The binder, a nanobody, covered a patch of β-sheet and adjoining loops on acyl-coenzyme A thioesterase 13 from Rosoideae. A row of glutamates crossed this surface, flanked by histidines, lysines and several hydrophobic side chains.

Target sequence: MEDKKLQKSKKWLDDLSKGAEGIHELEALTVAGLQVIHAHKGFFLCHFIVPSHLSDQDGNWHVGAIATIVDDVGAATVYSAVGDVKSVDFTISYYSRVKIKEEVELEAEIVGDMGKLICVVVKVTRKENGQLVALGKQWMAPFSIKTHQSPVTSRL

Starting binder sequence: DVQLVESGGGLVQAGGSLRLSCAASGFTISKYRVYWGRQAPGKGREWVSGIYPKAPDPYYASSVKGRFTISRDNAKNTLYLQMNNLKPEDTALYYCATLISDSILDINPRRYWGQGTQVTVSS

Modelled complex:
Amino acid sequence: MEDKKLQKSKKWLDDLSKGAEGIHELEALTVAGLQVIHAHKGFFLCHFIVPSHLSDQDGNWHVGAIATIVDDVGAATVYSAVGDVKSVDFTISYYSRVKIKEEVELEAEIVGDMGKLICVVVKVTRKENGQLVALGKQWMAPFSIKTHQSPVTSRL
Amino acid sequence: DVQLVESGGGLVQAGGSLRLSCAASGFTISKYRVYWGRQAPGKGREWVSGIYPKAPDPYYASSVKGRFTISRDNAKNTLYLQMNNLKPEDTALYYCATLISDSILDINPRRYWGQGTQVTVSS
Repeated sequence: MEDKKLQKSKKWLDDLSKGAEGIHELEALTVAGLQVIHAHKGFFLCHFIVPSHLSDQDGNWHVGAIATIVDDVGAATVYSAVGDVKSVDFTISYYSRVKIKEEVELEAEIVGDMGKLICVVVKVTRKENGQLVALGKQWMAPFSIKTHQSPVTSRL
Repeated sequence: DVQLVESGGGLVQAGGSLRLSCAASGFTISKYRVYWGRQAPGKGREWVSGIYPKAPDPYYASSVKGRFTISRDNAKNTLYLQMNNLKPEDTALYYCATLISDSILDINPRRYWGQGTQVTVSS
């Protein structure tokens, strides 16, 4: 009994995770392998094993790749509740490093809704012990556009 | 003190059934995410099934869908895993786990595990 916005958000992330061709090639590379564990209106829970192609010089998950996947999961979460949105503000805090091949959990939830602005938080933790890796916070604004496009404001 | 104590493991023939229990103390299982995981000899840990308070339905790994059922008894603070049509590939140490976090903004979430209960499926 999923509504259409939730279905579209799930399909969009699933297509990215499978390396789907087209509009989001850089994002697809970054998100490839993401597993949506649970999703419902305003909430996403995902698991992700960090692939070796996202490594920095030290064998850690590149901070830019973390920011990208956090942005995508956050956007999908907001879209599931309100439809088309664009980013107004994005902040990410990094707490610990994650090596390639380690598994993480991304939990995203809408925490504020002021009608014209929606706040979503994405928390990234190590799946093994729950240790905090990163916390992303986005403010997003609804807008009218065709719903077949990504909820984020840019495509790569 | 958060504690998770698994029971109900054992030796069973392929095609058989087992019911695992996980008695929880030090937290209320209805408030937090609770999971079953397993670790086969020489392999990494695999999450099998989970209940997420904010989600309408439990999670199941594809390898166990249709065969395993997770449930809980909030009055007994106990998590269960009903395992049907068991296969030799299901042989593993089964453990329950929780993630203690009061909100998504909690920057100090912690995951706790039980010691596990052995399930061995013979052919």

All structures and binding effects described here were predicted by computation, and none was measured. Numbering runs sequentially along each chain and follows no antibody scheme. Each trial swapped binder residues in the running best, initially the starting design.

## Trial 1

The swaps were p.Asp57Asn and p.Arg111Tyr. Asp57 in CDR2 had grazed target His38, while Arg111 in CDR3 had formed a salt bridge with target Glu105 and hydrogen bonds to the backbone of Lys127 and Asn129. With these swaps, predicted association seemed to deteriorate. No reliable pose emerged; losing the charge pair may have contributed.

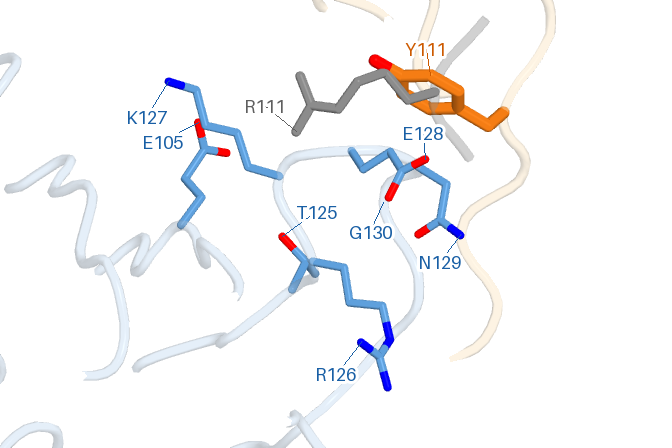
The p.Arg111Tyr swap is shown with the old side chain gray, the new one orange, and target residues, including Glu105 and Asn129, blue. Only one of the repeated predictions is pictured each time, with dashes for its possible hydrogen bonds; a bond that most other predictions lack is treated as absent in the text.

## Trial 2

This trial combined p.Lys54Ile and p.Leu105Val. Lys54 in CDR2 had paired with target Glu109, and Leu105 in CDR3 had rested against target Val121. On this prediction, the pair would make binding weaker. The variant could not be placed confidently. Isoleucine cannot form a salt bridge and valine has less reach, so either could have mattered.

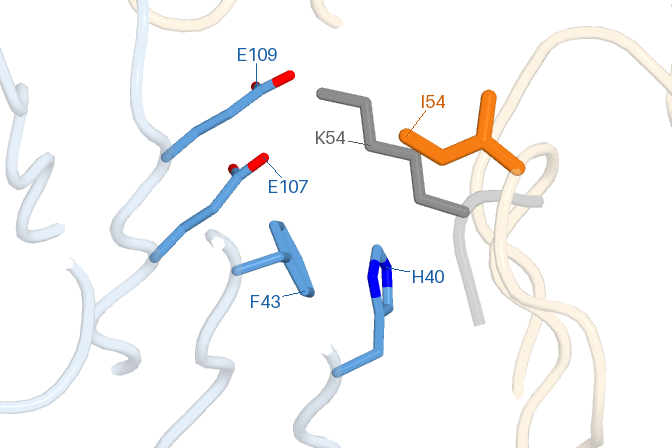
The p.Lys54Ile swap is shown near target Phe43, Glu107 and Glu109.

## Trial 3

Next came p.Tyr52His and p.Ile104Lys. Tyr52 in CDR2 had lain against target His38 and Leu45, and Ile104 in CDR3 against target Glu107, Ala108, Glu109, Val121 and Lys123. Binding was expected to decrease relative to the running best. The pose was uncertain, but a new positive charge beside target Lys123 may have been unfavorable.

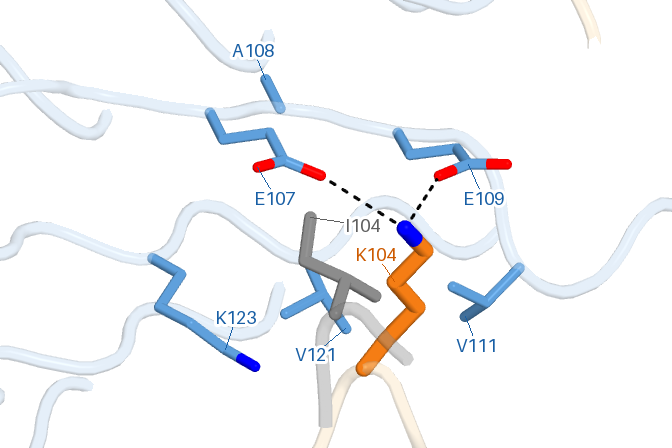
The p.Ile104Lys swap is shown near target Glu107, Val121 and Lys123.

## Trial 4

Both p.Ser103Gln and p.Ile107Leu fell in CDR3. The backbone of Ser103 had hydrogen-bonded to target Lys123, and Ile107 had touched target Leu132. With these swaps, modelled association appeared to worsen. No dependable structure showed whether glutamine's bulk or leucine's different branching was responsible.

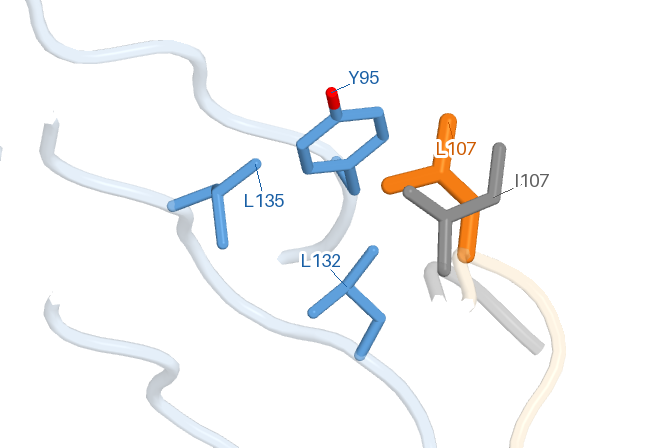
The p.Ile107Leu swap is shown near target Tyr95, Leu132 and Leu135.

## Trial 5

This trial paired p.Arg33Glu with p.Ile107Met. Arg33 in CDR1 had formed salt bridges with target Glu105 and Glu107, while Ile107 had met target Leu132. The prediction was for weaker binding. New contacts were unresolved, though a glutamate facing the acidic row would probably be repelled.

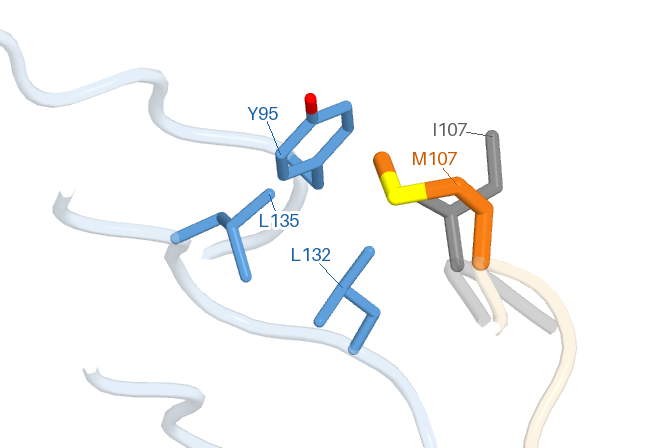
The p.Ile107Met swap is shown near target Tyr95, Leu132 and Leu135.

## Trial 6

The swaps p.Arg33Tyr and p.Arg111Glu replaced both arginines that had paired with target Glu105. Binding was expected to fall below that of the running best. No trustworthy pose resulted; removing two positive charges and adding a negative one plausibly spoiled the electrostatic match.

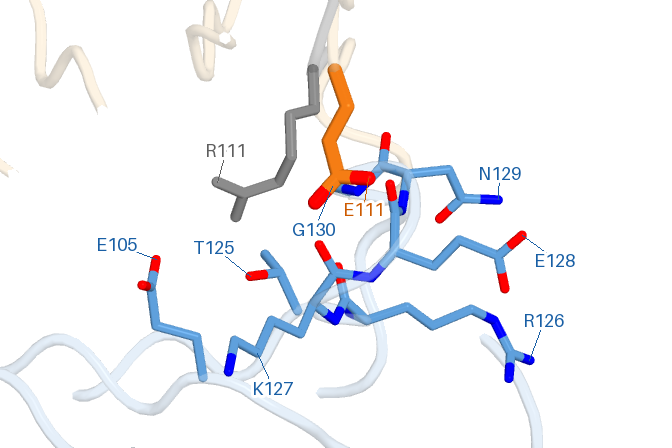
The p.Arg111Glu swap is overlaid on the earlier design's pose, near target Glu105 and Lys127.

## Trial 7

The single swap p.Ser103Ala changed a CDR3 residue whose backbone had bonded to target Lys123. With alanine there, computed association seemed to deteriorate. The pose was uncertain, and the old contact did not explain the result, since alanine offers the same backbone. The serine hydroxyl may have helped shape the loop.

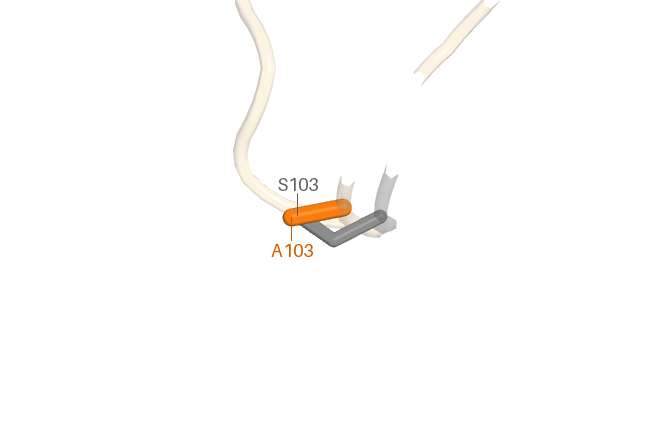
The p.Ser103Ala swap is shown with no target residue close enough to draw.

## Trial 8

Here p.Leu99Asp accompanied p.Arg111Glu in CDR3. Leu99 had brushed target Glu105 and Gly130, and Arg111 had paired with that same glutamate. On this prediction, the swaps would weaken binding. The variant had no convincing placement, possibly because both new carboxylates would face target Glu105.

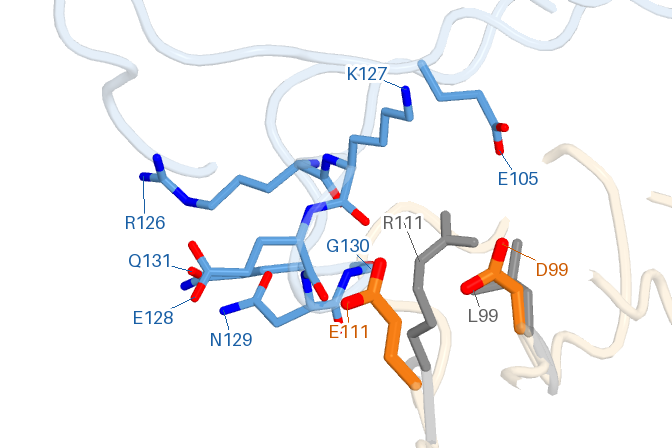
The p.Leu99Asp and p.Arg111Glu swaps are overlaid on the earlier design's pose, near target Glu105 and Gly130.

## Trial 9

The swap p.Pro109Thr replaced a CDR3 proline that had only skimmed target Lys123, Thr125 and Gly130. Binding was expected to increase, and the variant became the running best. Thr109 hydrogen-bonded to target Lys123 and settled against Thr125. Its small, hydroxyl-bearing side chain probably suited these polar neighbors better than proline's ring.

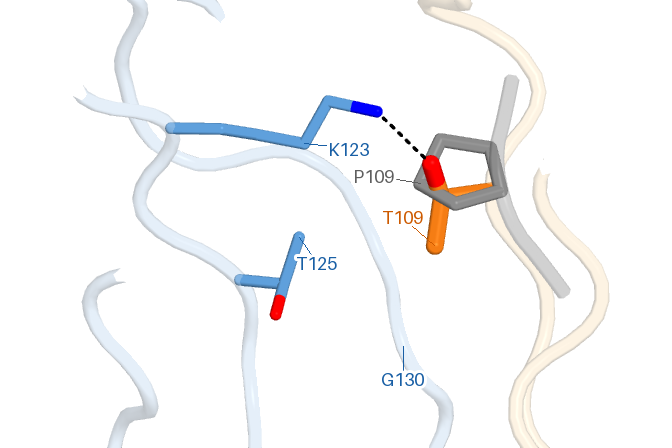
The p.Pro109Thr swap is shown near target Lys123, Thr125 and Gly130.

## Trial 10

In CDR2, p.Tyr52Ser came with p.Pro58Met. Tyr52 had leaned on target His38 and Leu45, and Pro58 had grazed His38. With these swaps, predicted association seemed to improve, and both were carried forward.

Neither new residue kept a stable target contact. Elsewhere, binder Arg33, Trp47 and Asp57 gained packing against target Leu45, Ile37 and His38, respectively. Binder Trp47 and Lys54 lost packing against target Lys127 and Glu109, and binder Thr109 lost its hydrogen bond to Lys123. Removing the bulky ring may have let the binder resettle, though the swaps were made together.

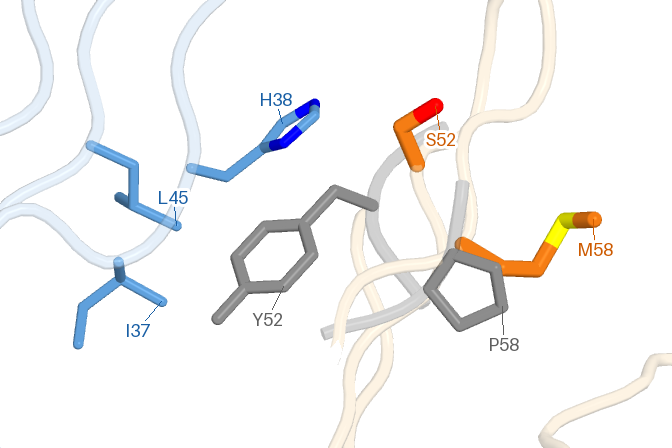
The p.Tyr52Ser and p.Pro58Met swaps are shown near target Ile37, His38 and Leu45.

## Trial 11

The swaps were p.Asp106Gln and p.Arg111Asn in CDR3. The backbone of Asp106 had bonded to target Lys123, while Arg111 had linked target Glu105, Thr125 and the Lys127–Gly130 loop. On this prediction, binding would be far weaker. No reliable pose emerged; asparagine, short and neutral, probably could not span arginine's network.

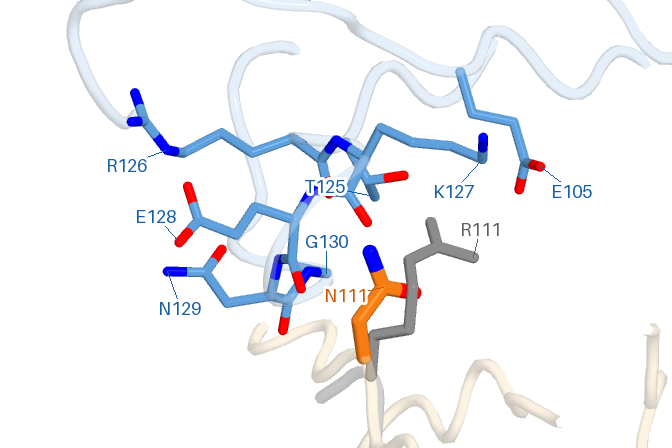
The p.Arg111Asn swap is overlaid on the earlier design's pose, near target Glu105, Thr125 and Asn129.

## Trial 12

This trial combined p.Ala55Val and p.Asp106Glu. Ala55 in CDR2 had lacked a lasting contact, and Asp106 had made its backbone bond to target Lys123. Binding was expected to increase relative to the running best, so both swaps were kept.

Val55 reached target His40, and Glu106 retained the backbone bond. Binder Trp113 gained contact with target Lys127, while binder Ile104 left target Ala108. Valine's extra nonpolar surface plausibly helped, although its effect was not isolated.

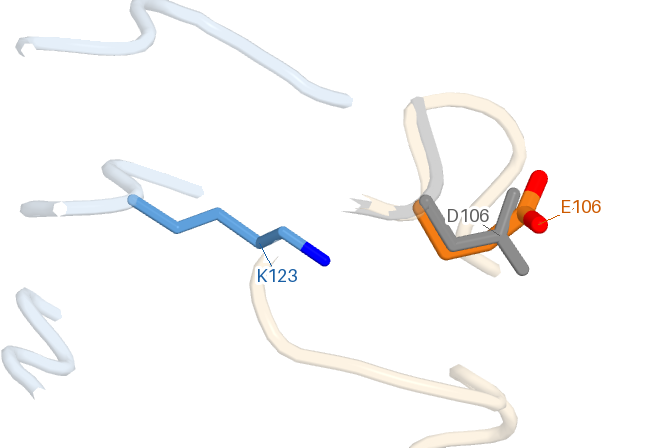
The p.Asp106Glu swap is shown near target Lys123.

## Trial 13

The swap p.Met58Pro restored the original CDR2 residue where methionine had made no consistent contact. With proline back, modelled association seemed to improve, giving a new running best.

Pro58 merely brushed target His38. However, binder Lys54 gained packing with target Phe43 and a salt bridge to Glu107, and binder Val55 reached His38. Binder Arg33 lost its bridge to Glu107, and Asp57 its packing against His38. Proline may have acted through loop shape. The result also suggested that Ser52 had driven the gain in trial 10.

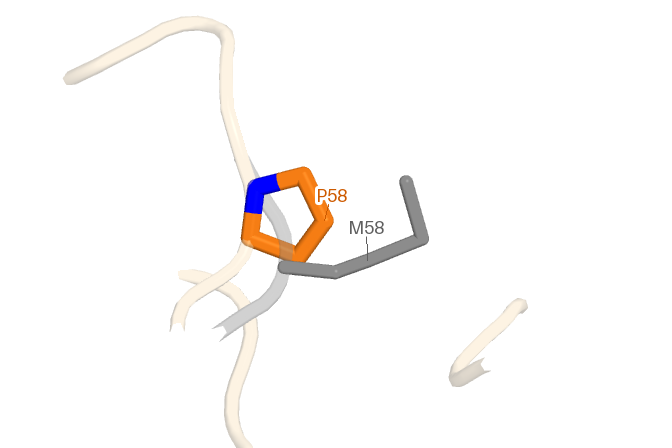
The p.Met58Pro swap is shown with no target residue close enough to draw.

## Trial 14

The swaps p.Asp57Gln and p.Pro58Asn changed CDR2 neighbors. The backbone of Asp57 had bonded to target His38, which Pro58 had lightly touched. Binding was expected to stay about level, and the running best was unchanged.

Both new residues only grazed His38. Binder Tyr35 engaged target Ile37 and His38, and binder Arg33 regained Glu107, perhaps offsetting packing lost by binder Trp47 and Tyr59.

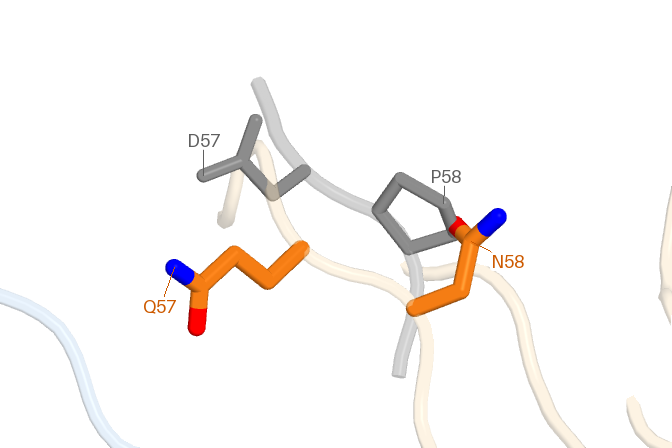
The p.Asp57Gln and p.Pro58Asn swaps are shown with no target residue close enough to draw.

## Trial 15

Here p.Val55Phe accompanied p.Arg111Tyr. Val55 had nestled against target His38, His40 and Phe43, while Arg111 had held target Glu105, Thr125 and the adjoining loop. With these swaps, predicted association seemed to deteriorate sharply.

Phe55 kept His38 and Phe43 but lost His40. Tyr111 still met target Asn129 and Gly130, but traded the Glu105 salt bridge for a hydrogen bond and lost the bonds to Thr125, Arg126 and Lys127. Binder Trp47, Asp57 and Tyr59 also shed contacts, although Arg33 regained target Glu107. Losing arginine's network was a likely cause, and phenylalanine's bulk may have added to it.

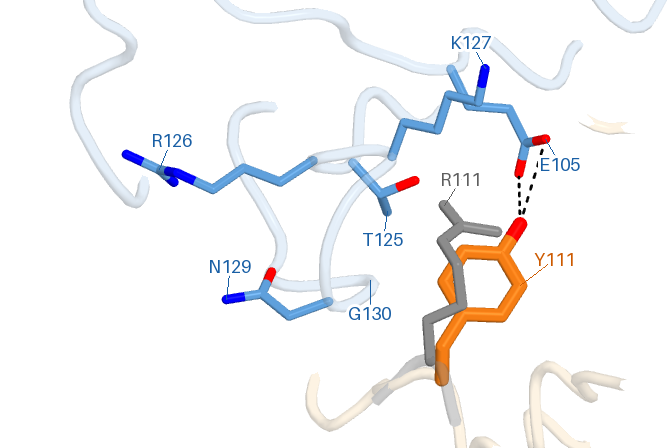
The p.Arg111Tyr swap is shown near target Glu105, Thr125, Asn129 and Gly130.

## Trial 16

This trial paired p.Lys54Tyr with p.Ile107Leu. Lys54 had bridged target Glu107 and Glu109 while touching Phe43, and Ile107 had rested on target Tyr95 and Leu132. On this prediction, binding would be much weaker. The pose was unresolved. Tyrosine could not replace lysine's charge, but leucine, also present in trial 4, may have shared the responsibility.

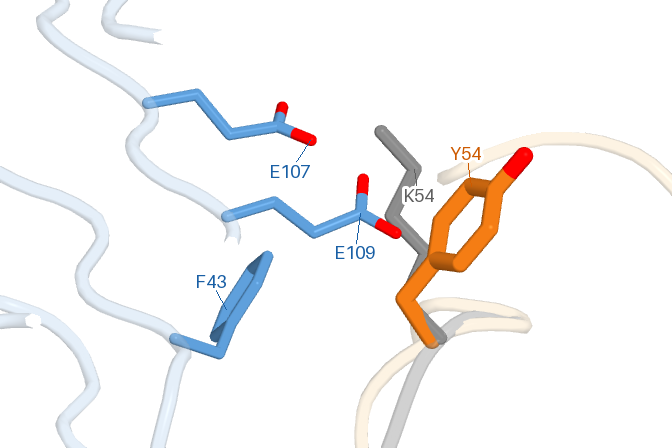
The p.Lys54Tyr swap is overlaid on the earlier design's pose, near target Phe43, Glu107 and Glu109.

## The overall best

The best design came from trial 13 and carried p.Tyr52Ser, p.Ala55Val, p.Asp106Glu and p.Pro109Thr. It was predicted to bind far better than the starting design, with moderate confidence in its interface.

Final binder sequence: DVQLVESGGGLVQAGGSLRLSCAASGFTISKYRVYWGRQAPGKGREWVSGISPKVPDPYYASSVKGRFTISRDNAKNTLYLQMNNLKPEDTALYYCATLISDSILEINTRRYWGQGTQVTVSS

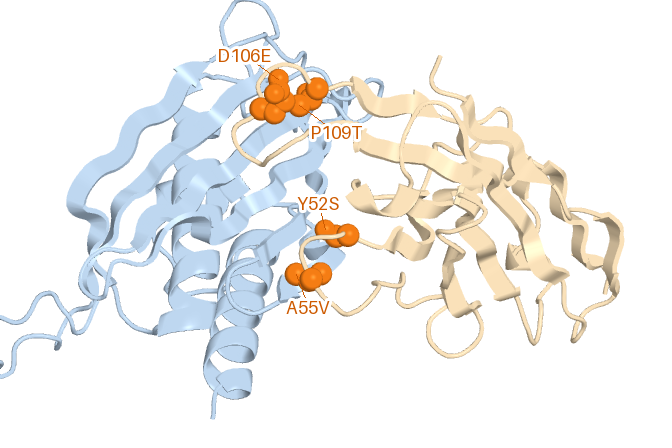
The final complex is shown with the target pale blue, the binder pale orange, and side chains that differ from the start as orange spheres.

## What the target favored

The predictions favored long, positive side chains at binder positions 33, 54 and 111, facing target Glu105, Glu107 and Glu109. Binder Ile104, Leu105 and Ile107 supplied nonpolar packing around target Val121 and Leu132, while the CDR3 backbone held target Lys123. Binder Trp47 and Tyr59 covered target Ile37.

Compact residues suited the remaining binder sites: threonine at 109, serine at 103, proline over methionine at 58 and, less certainly, serine at 52 and valine at 55. The predictions argued against neutralizing or reversing the positive charges, adding carboxylates near target Glu105, and altering the hydrophobic CDR3 residues, although these cautions all came from paired swaps.